Shaping a minibinder against a bacterial RidA family protein

The target is a bacterial protein of the RidA family. Its site spans a helical face, a neighbouring strand and the loop leading into that strand. The binder is a minibinder of 80 residues. Every structure and outcome described here is a computational prediction, not a measurement.

Target sequence: MVGEGRVLFVAGQIGWEPDGSWKKLDLVGQFGQALDNVVQVVRAAGGGPEHLASLTIYVTDIEAYRRDHRAVGAVYRAIMGKHFPAMALVAVSALVEPRALVEIQGYALL

Starting binder sequence: SDAEVVEIQLFDENGNLVATADLEADVYKSSAIEEGKYTVKIIDKNGNIREKEVDLSDLDAESDENVDFGPFSLLLDQVQ

In silico complex, binder last:
């Protein structure tokens, strides 16, 4: 993807609620909340999910991701619609927050 | 027939590689994906390659029978 605009750097988001509490405990729930947290950063800057140009997704349990990928896909579609930016997903051994199963960082062009 | 799948690749209509799922390294990556027709290549541990076409041209179409592309779900659906 090649675009023009101001670059918004979206720091990595984990699957906690906006107030920092934890309500979604499994990978699918955390993925949805983390992605929504990314989108809310873009919205606060005046954009929407269509302005995301790339996403990087870190998971700690790749087997859970493979098992639940259809449910993850459904949650992605509910938040992002038909927008599929450039992206990577990789397994990592741990995230800084011990309860986090997923972290998503991104870049938007506004 | 039951050989382990080790990699799945997605090609656009021009033959460009636009996404991969490397199931041995657990690395999944793609370019931006637009609606259109694509070719999926499914590679097993013995080097056998199966191909199939997938149509992403109407993601708003009815029914949840449509494949969700989401983060690599289309590719992972190729793994039994």
């Amino acid at each position: 993807m090649v675009g023009e605009g101001r670059v918004l750097f979206v720091a990595g988001q984990i699957g906690w609620e906006p107030d920092g509490s934890w309500k979604k405990l499994d990978l699918v729930g955390q993925f949805g909340q983390a992605l929504d947290n990314v989108v809310q950063v873009v919205r606060a800057a005046g954009g929407g999910p269509e302005h995301l140009a790339s996403l990087t997704i870190y998971v700690t349990d790749i087997e859970a991701y493979r098992r639940d990928h259809r449910a993850v896909g459904a949650v992605y579609r509910a938040i992002m619609g038909k927008h599929f930016p450039a992206m990577a997903l990789v397994a990592v051994s741990a995230l800084v927050e011990p309860r986090a199963l997923v972290e998503i960082q991104g870049y938007a062009l506004l | 027939s039951d050989a382990e799948v080790v990699e799945i690749q997605l090609f656009d209509e021009n033959g460009n590689l636009v996404a991969t799922a490397d199931l041995e390294a657990d690395v999944y990556k793609s370019s931006a994906i637009e609606e259109g027709k694509y070719t999926v290549k499914i590679i097993d541990k013995n080097g056998n390659i199966r191909e199939k076409e997938v149509d992403l041209s109407d993601l708003d179409a009815e029914s949840d029978e449509n494949v969700d592309f989401g983060p690599f779900s289309l590719l992972l659906d190729q793994v039994q």

Each mutant is compared with the template, meaning the best design so far, which is initially the starting binder.

What does changing binder Ile33 to Phe do?

Prediction: a loss. This loop residue keeps its backbone hydrogen bond to target Phe84 and now also packs against it. The contacts do not explain the setback.

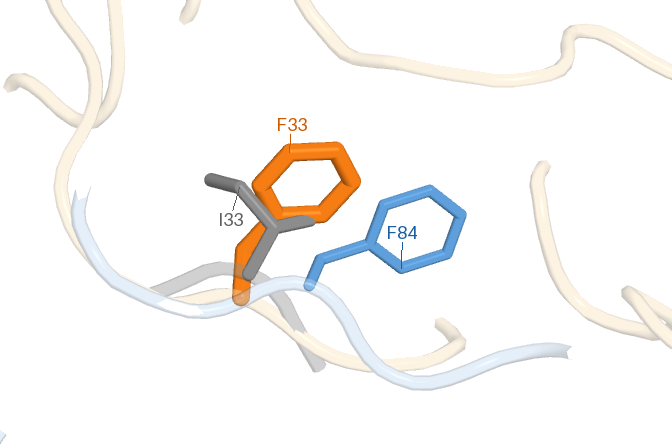
Ile33 to Phe beside target Phe84, with the old side chain gray, the new one orange and target residues blue. Dashes in these pictures mark polar contacts in a single prediction; a bond that most other predictions lack is treated as absent in the text.

How does Ser73 to Arg, in the binder's second helix, fare?

Prediction: the edit is damaging. Serine hydrogen bonds to target His69, including its backbone. Arginine loses those bonds and packs against His69 and Arg70, where like charges probably repel.

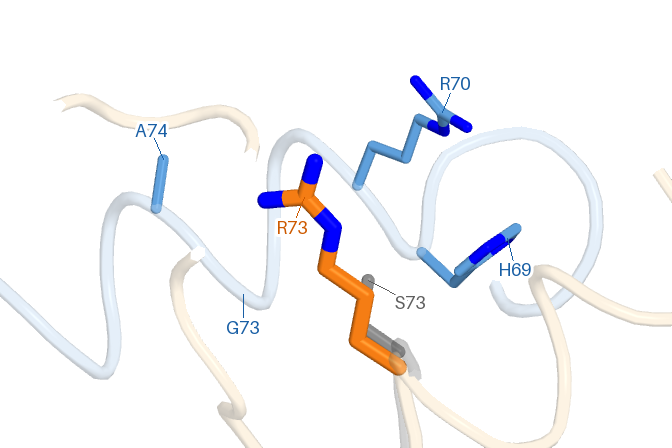
Ser73 to Arg with target His69, Arg70, Gly73 and Ala74.

What follows from combining Asp60 to Asn, Pro71 to Ala and Phe72 to Met in the binder?

Prediction: a large loss. Neutralising loop residue 60 removes a salt bridge to target Lys82. In the second helix, proline packs against target Phe31, Ile57, Val72 and Tyr76 and hydrogen bonds through its backbone to Tyr65, whereas alanine only grazes Phe84. Methionine retains the phenylalanine's contacts with target Met87, Ala88 and Leu89. The first two edits look costlier, but none is isolated.

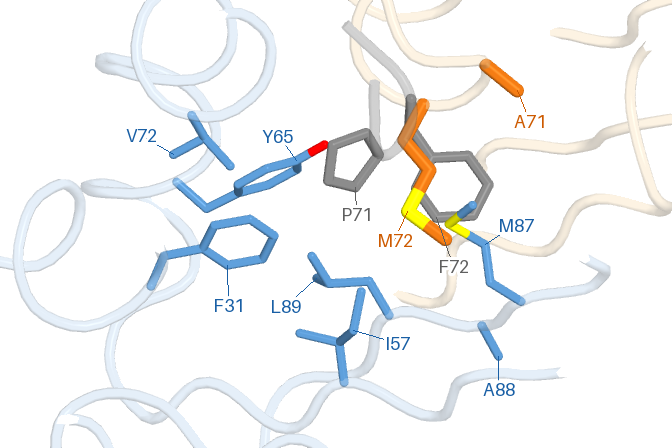
Phe72 to Met and Pro71 to Ala with target Phe31, Ile57, Tyr65, Val72 and Met87 to Leu89.

What about binder Leu23 to Gln, Gly70 to Ile and Leu76 to Asn?

Prediction: together they are damaging. Loop residue 23 still hydrogen bonds to target Arg66 but stops packing against it, and isoleucine in the loop at 70 only brushes target Phe84. Helix residue 76 keeps target His69 but loses Tyr65. Replacing two leucines with polar residues may sacrifice useful nonpolar contact.

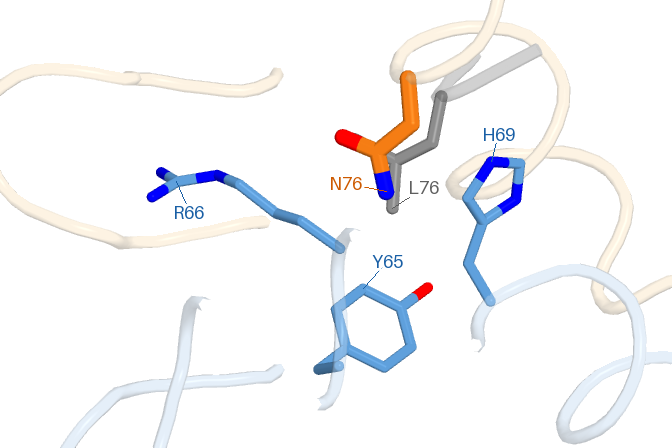
Leu76 to Asn with target Tyr65, Arg66 and His69.

What happens with Val67 to Ala in the binder's first helix?

Prediction: a gain, and this mutant becomes the template. Valine has no lasting target contact, while alanine lightly touches target Gly73, Ala74 and Arg77. The backbone of binder Asn66 gains a hydrogen bond to Arg77, and binder Asp68 now packs against target Arg70. The smaller side chain may let this helix settle closer.

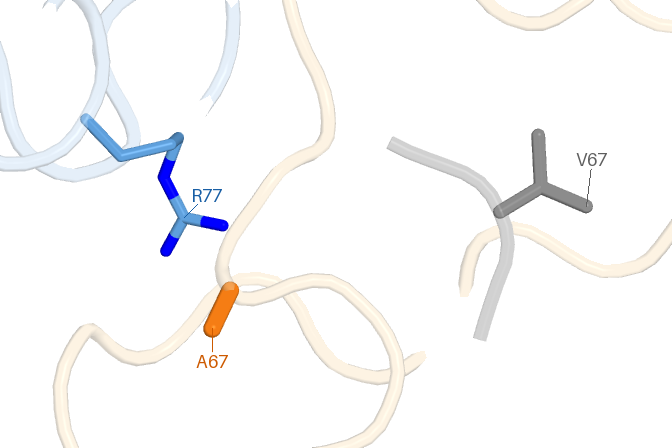
Val67 to Ala near target Arg77, with the old binder laid onto the new pose.

How does binder Gly70 to Trp compare?

Prediction: the edit is tolerated, with no clear change, so the template stays. Glycine hardly meets the target, whereas tryptophan fills a largely hydrophobic pocket involving target Phe31, Ile57, Tyr65, Val72, Gly73, Tyr76, Phe84 and Met87. Binder Pro71 loses its backbone hydrogen bond to Tyr65, and such losses may offset the new packing.

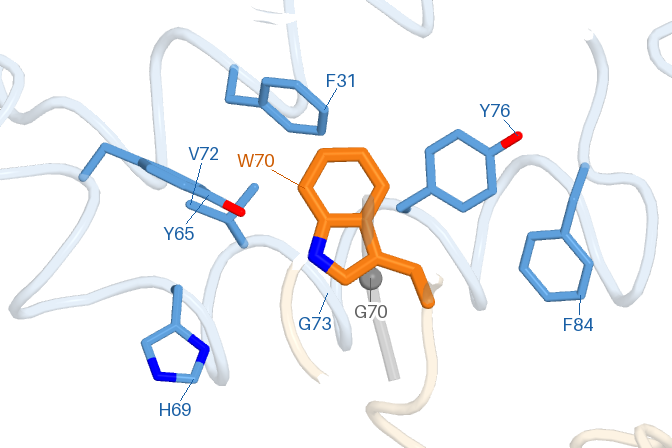
Gly70 to Trp with target Phe31, Tyr65, His69, Val72, Gly73, Tyr76 and Phe84.

What comes of binder Val27 to Phe, Glu65 to Gln and Pro71 to Val?

Prediction: the combination is severely damaging. Strand residue 27 loosens its contact with target Val90, and helix residue 65 remains marginal beside target Arg70. Valine at 71 loses the proline's packing against target Ile57, Tyr76 and Met87 and its backbone bond to Tyr65. Both mutants lacking this proline fare very poorly, suggesting that its rigid ring matters, though both carry other edits.

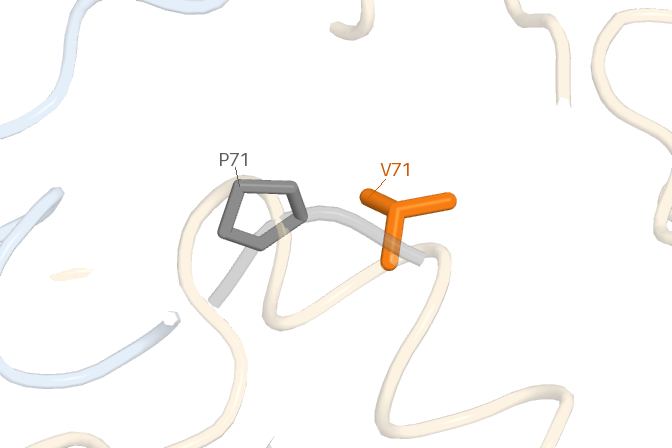
Pro71 to Val, with the old binder laid onto the new pose and no target residue close enough to draw.

What if binder Ile33 to Phe, Asp68 to Ala and Gly70 to Trp come together?

Prediction: a gain, and all three edits enter the template. Phe33 packs against target Phe84. In the first helix, alanine gives up a salt bridge to target Arg70 but still packs against Arg70 and Ala74. Tryptophan fills the pocket, now also reaching target Leu89 and hydrogen bonding to Tyr65. Neither aromatic edit helps alone, so the benefit may come from Ala68 or from the combination.

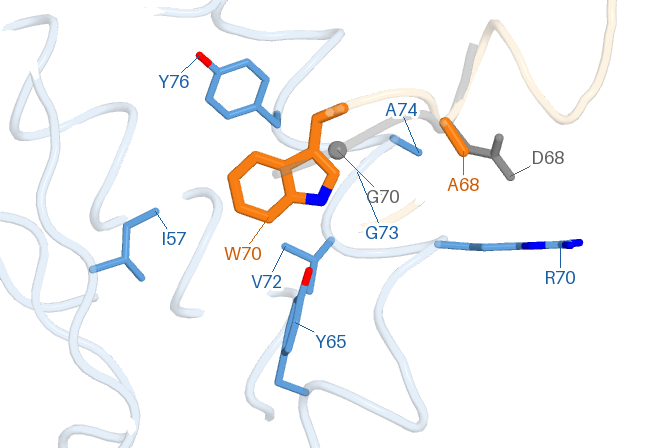
Gly70 to Trp and Asp68 to Ala with target Ile57, Tyr65, Arg70, Val72, Gly73, Ala74 and Tyr76.

How do binder Tyr28 to Phe, Asn66 to Asp and Phe72 to Gln fare?

Prediction: a loss. Strand residue 28 keeps its backbone pairing with target Leu89, and residue 66 its backbone bond to target Arg77. Glutamine at 72 only skims the target strand that phenylalanine covers. A polar group on this nonpolar patch is a plausible cause.

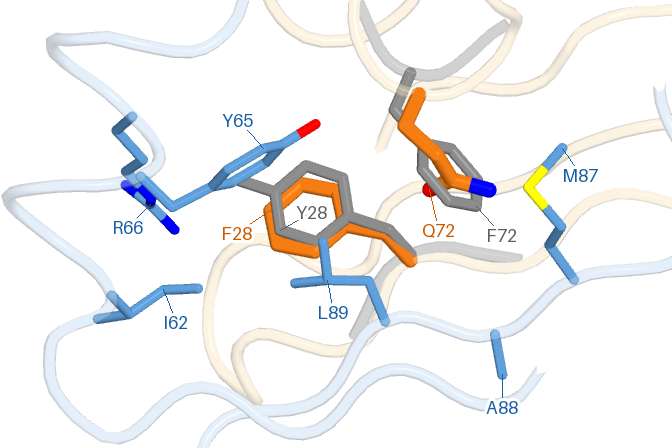
Tyr28 to Phe and Phe72 to Gln with target Ile62, Tyr65, Arg66 and Met87 to Leu89.

What does binder Phe69 to Met do?

Prediction: little changes, and the template is kept. This loop residue exchanges packing against target Phe84 for a backbone hydrogen bond to target Arg77, apparently an even trade.

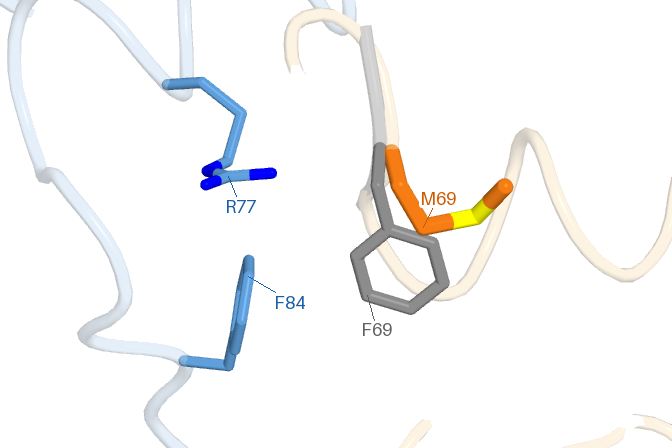
Phe69 to Met with target Arg77 and Phe84.

And binder Trp70 to Tyr?

Prediction: the swap is damaging. Tyrosine keeps target Val72, Gly73, Tyr76 and Met87 but loses Phe31, Ile57, Tyr65, Phe84 and Leu89. A single ring seems to underfill the pocket.

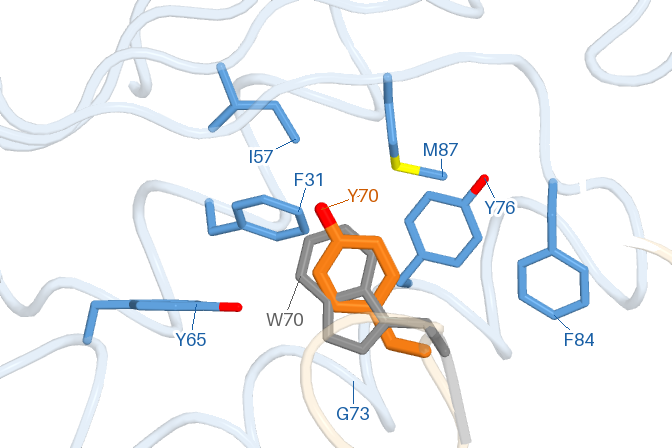
Trp70 to Tyr with target Phe31, Ile57, Tyr65, Gly73, Tyr76, Phe84 and Met87.

What is the effect of Leu74 to Phe in the binder's second helix?

Prediction: it is advantageous, and joins the template. Neither side chain makes lasting contact with the target, so the interface offers no explanation. Packing within the binder is one possibility.

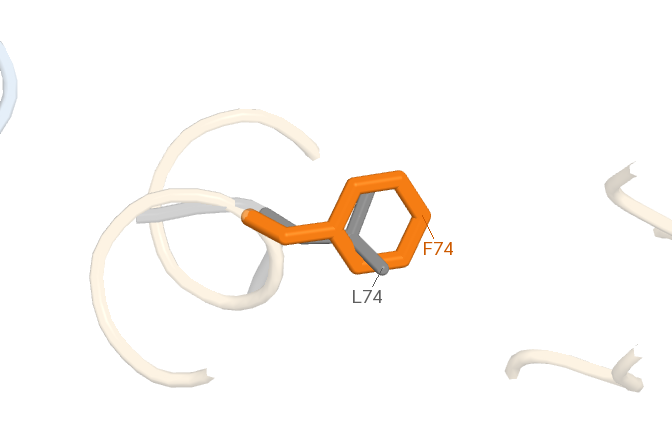
Leu74 to Phe, with no target residue close enough to draw.

What happens with binder Phe72 to Ile, Ser73 to Thr and Asp77 to Tyr, all in that helix?

Prediction: a large loss. Isoleucine drops target Ala88, threonine lacks the serine's hydrogen bonds to target His69, and tyrosine replaces a salt bridge to target Arg70 with packing. Binder Trp70 also loses target Tyr65 and Leu89. Any of these could contribute.

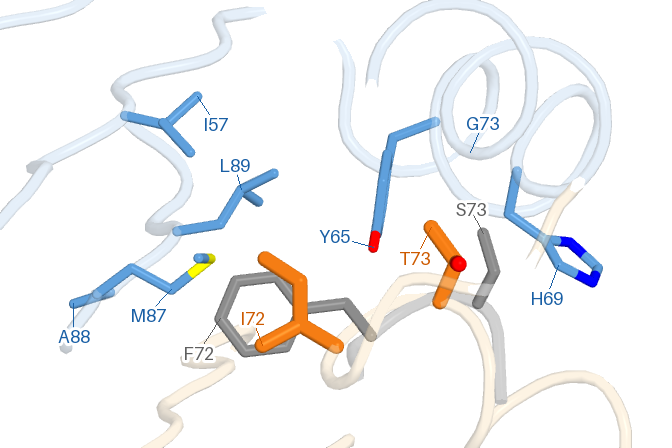
Phe72 to Ile and Ser73 to Thr with target Ile57, Tyr65, His69, Gly73 and Met87 to Leu89.

What about binder Asp26 to Gln, Ala32 to Val and Leu59 to Tyr?

Prediction: the set is strongly damaging. Strand residue 26 still packs against target Ile62 but loses its salt bridge to Arg66 and its backbone bond to Ala91. In the loops, valine keeps target Met1 and Pro85, while tyrosine keeps Phe84 and adds Lys82. Losing the aspartate is the likeliest cause, though it is not tested alone.

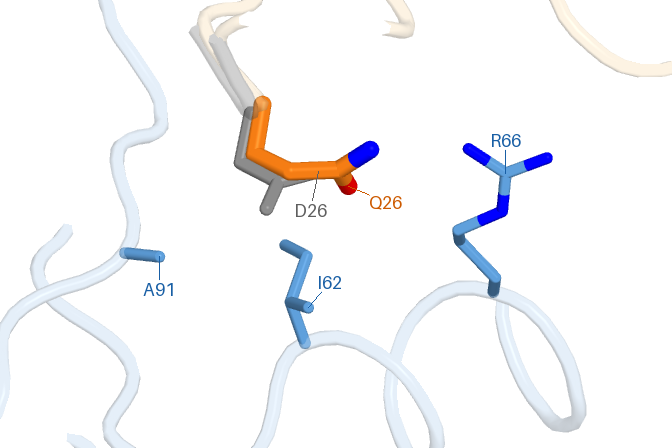
Asp26 to Gln with target Ile62, Arg66 and Ala91.

How does binder Phe72 to Trp fare?

Prediction: a loss. Tryptophan keeps target Met87, Ala88 and Leu89 and adds Ile57. However, binder Trp70 loses its contact with Leu89 and its bond to target Tyr65, and binder Pro71 loses Met87. The larger ring probably crowds its neighbours.

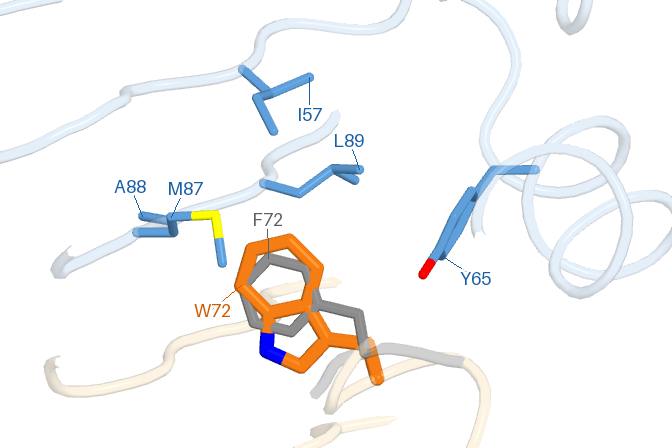
Phe72 to Trp with target Ile57, Tyr65 and Met87 to Leu89.

What follows from binder Leu59 to Ile, Ala68 to Phe and Trp70 to Phe?

Prediction: these edits are damaging. Isoleucine adds target Arg77 and Lys82 to its Phe84 contact, and residue 68 keeps target Arg70 and Ala74. Phenylalanine at 70 retains only target Gly73, Tyr76 and Met87, echoing the underfilled pocket seen with tyrosine.

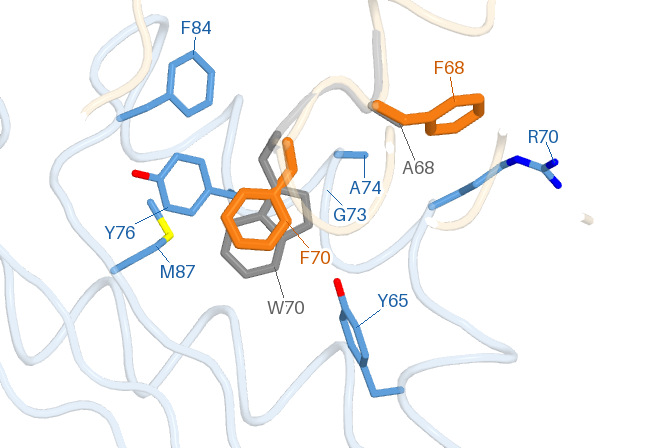
Trp70 to Phe and Ala68 to Phe with target Tyr65, Arg70, Gly73, Ala74, Tyr76, Phe84 and Met87.

The best design carries Ile33 to Phe, Val67 to Ala, Asp68 to Ala, Gly70 to Trp and Leu74 to Phe. It shows a large predicted gain over the start, with a confidently modelled interface.

Final binder sequence: SDAEVVEIQLFDENGNLVATADLEADVYKSSAFEEGKYTVKIIDKNGNIREKEVDLSDLDAESDENAAFWPFSFLLDQVQ

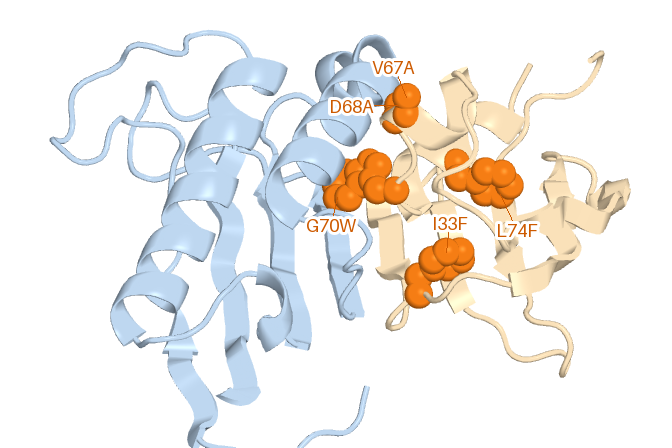
The final complex, with the target pale blue, the binder pale orange and the changed side chains as orange spheres.

The predictions favor a hydrophobic centre, with binder Trp70 in the pocket around target Tyr65, Tyr76 and Met87, Pro71 beside it and Phe72 on the target strand. Tryptophan's advantage appears in the company of Phe33 and Ala68. Small Ala67 suits the approach to the target helix, and Phe74 helps without touching the target.

Around this centre, the favored design pairs binder residues 26, 28 and 30 with the target strand through backbone hydrogen bonds. Binder Ser73 bonds to target His69, and Leu76 packs against Tyr65. Acidic binder residues meet the target's positive charges: Asp26 with Arg66, Asp77 with Arg70, and Glu35 and Asp60 with Lys82. The predictions argue against arginine at binder position 73, a smaller ring at 70 and a larger one at 72. Less certainly, since the edits come in groups, they also discourage a polar residue at 72 and replacing Pro71 or Asp26.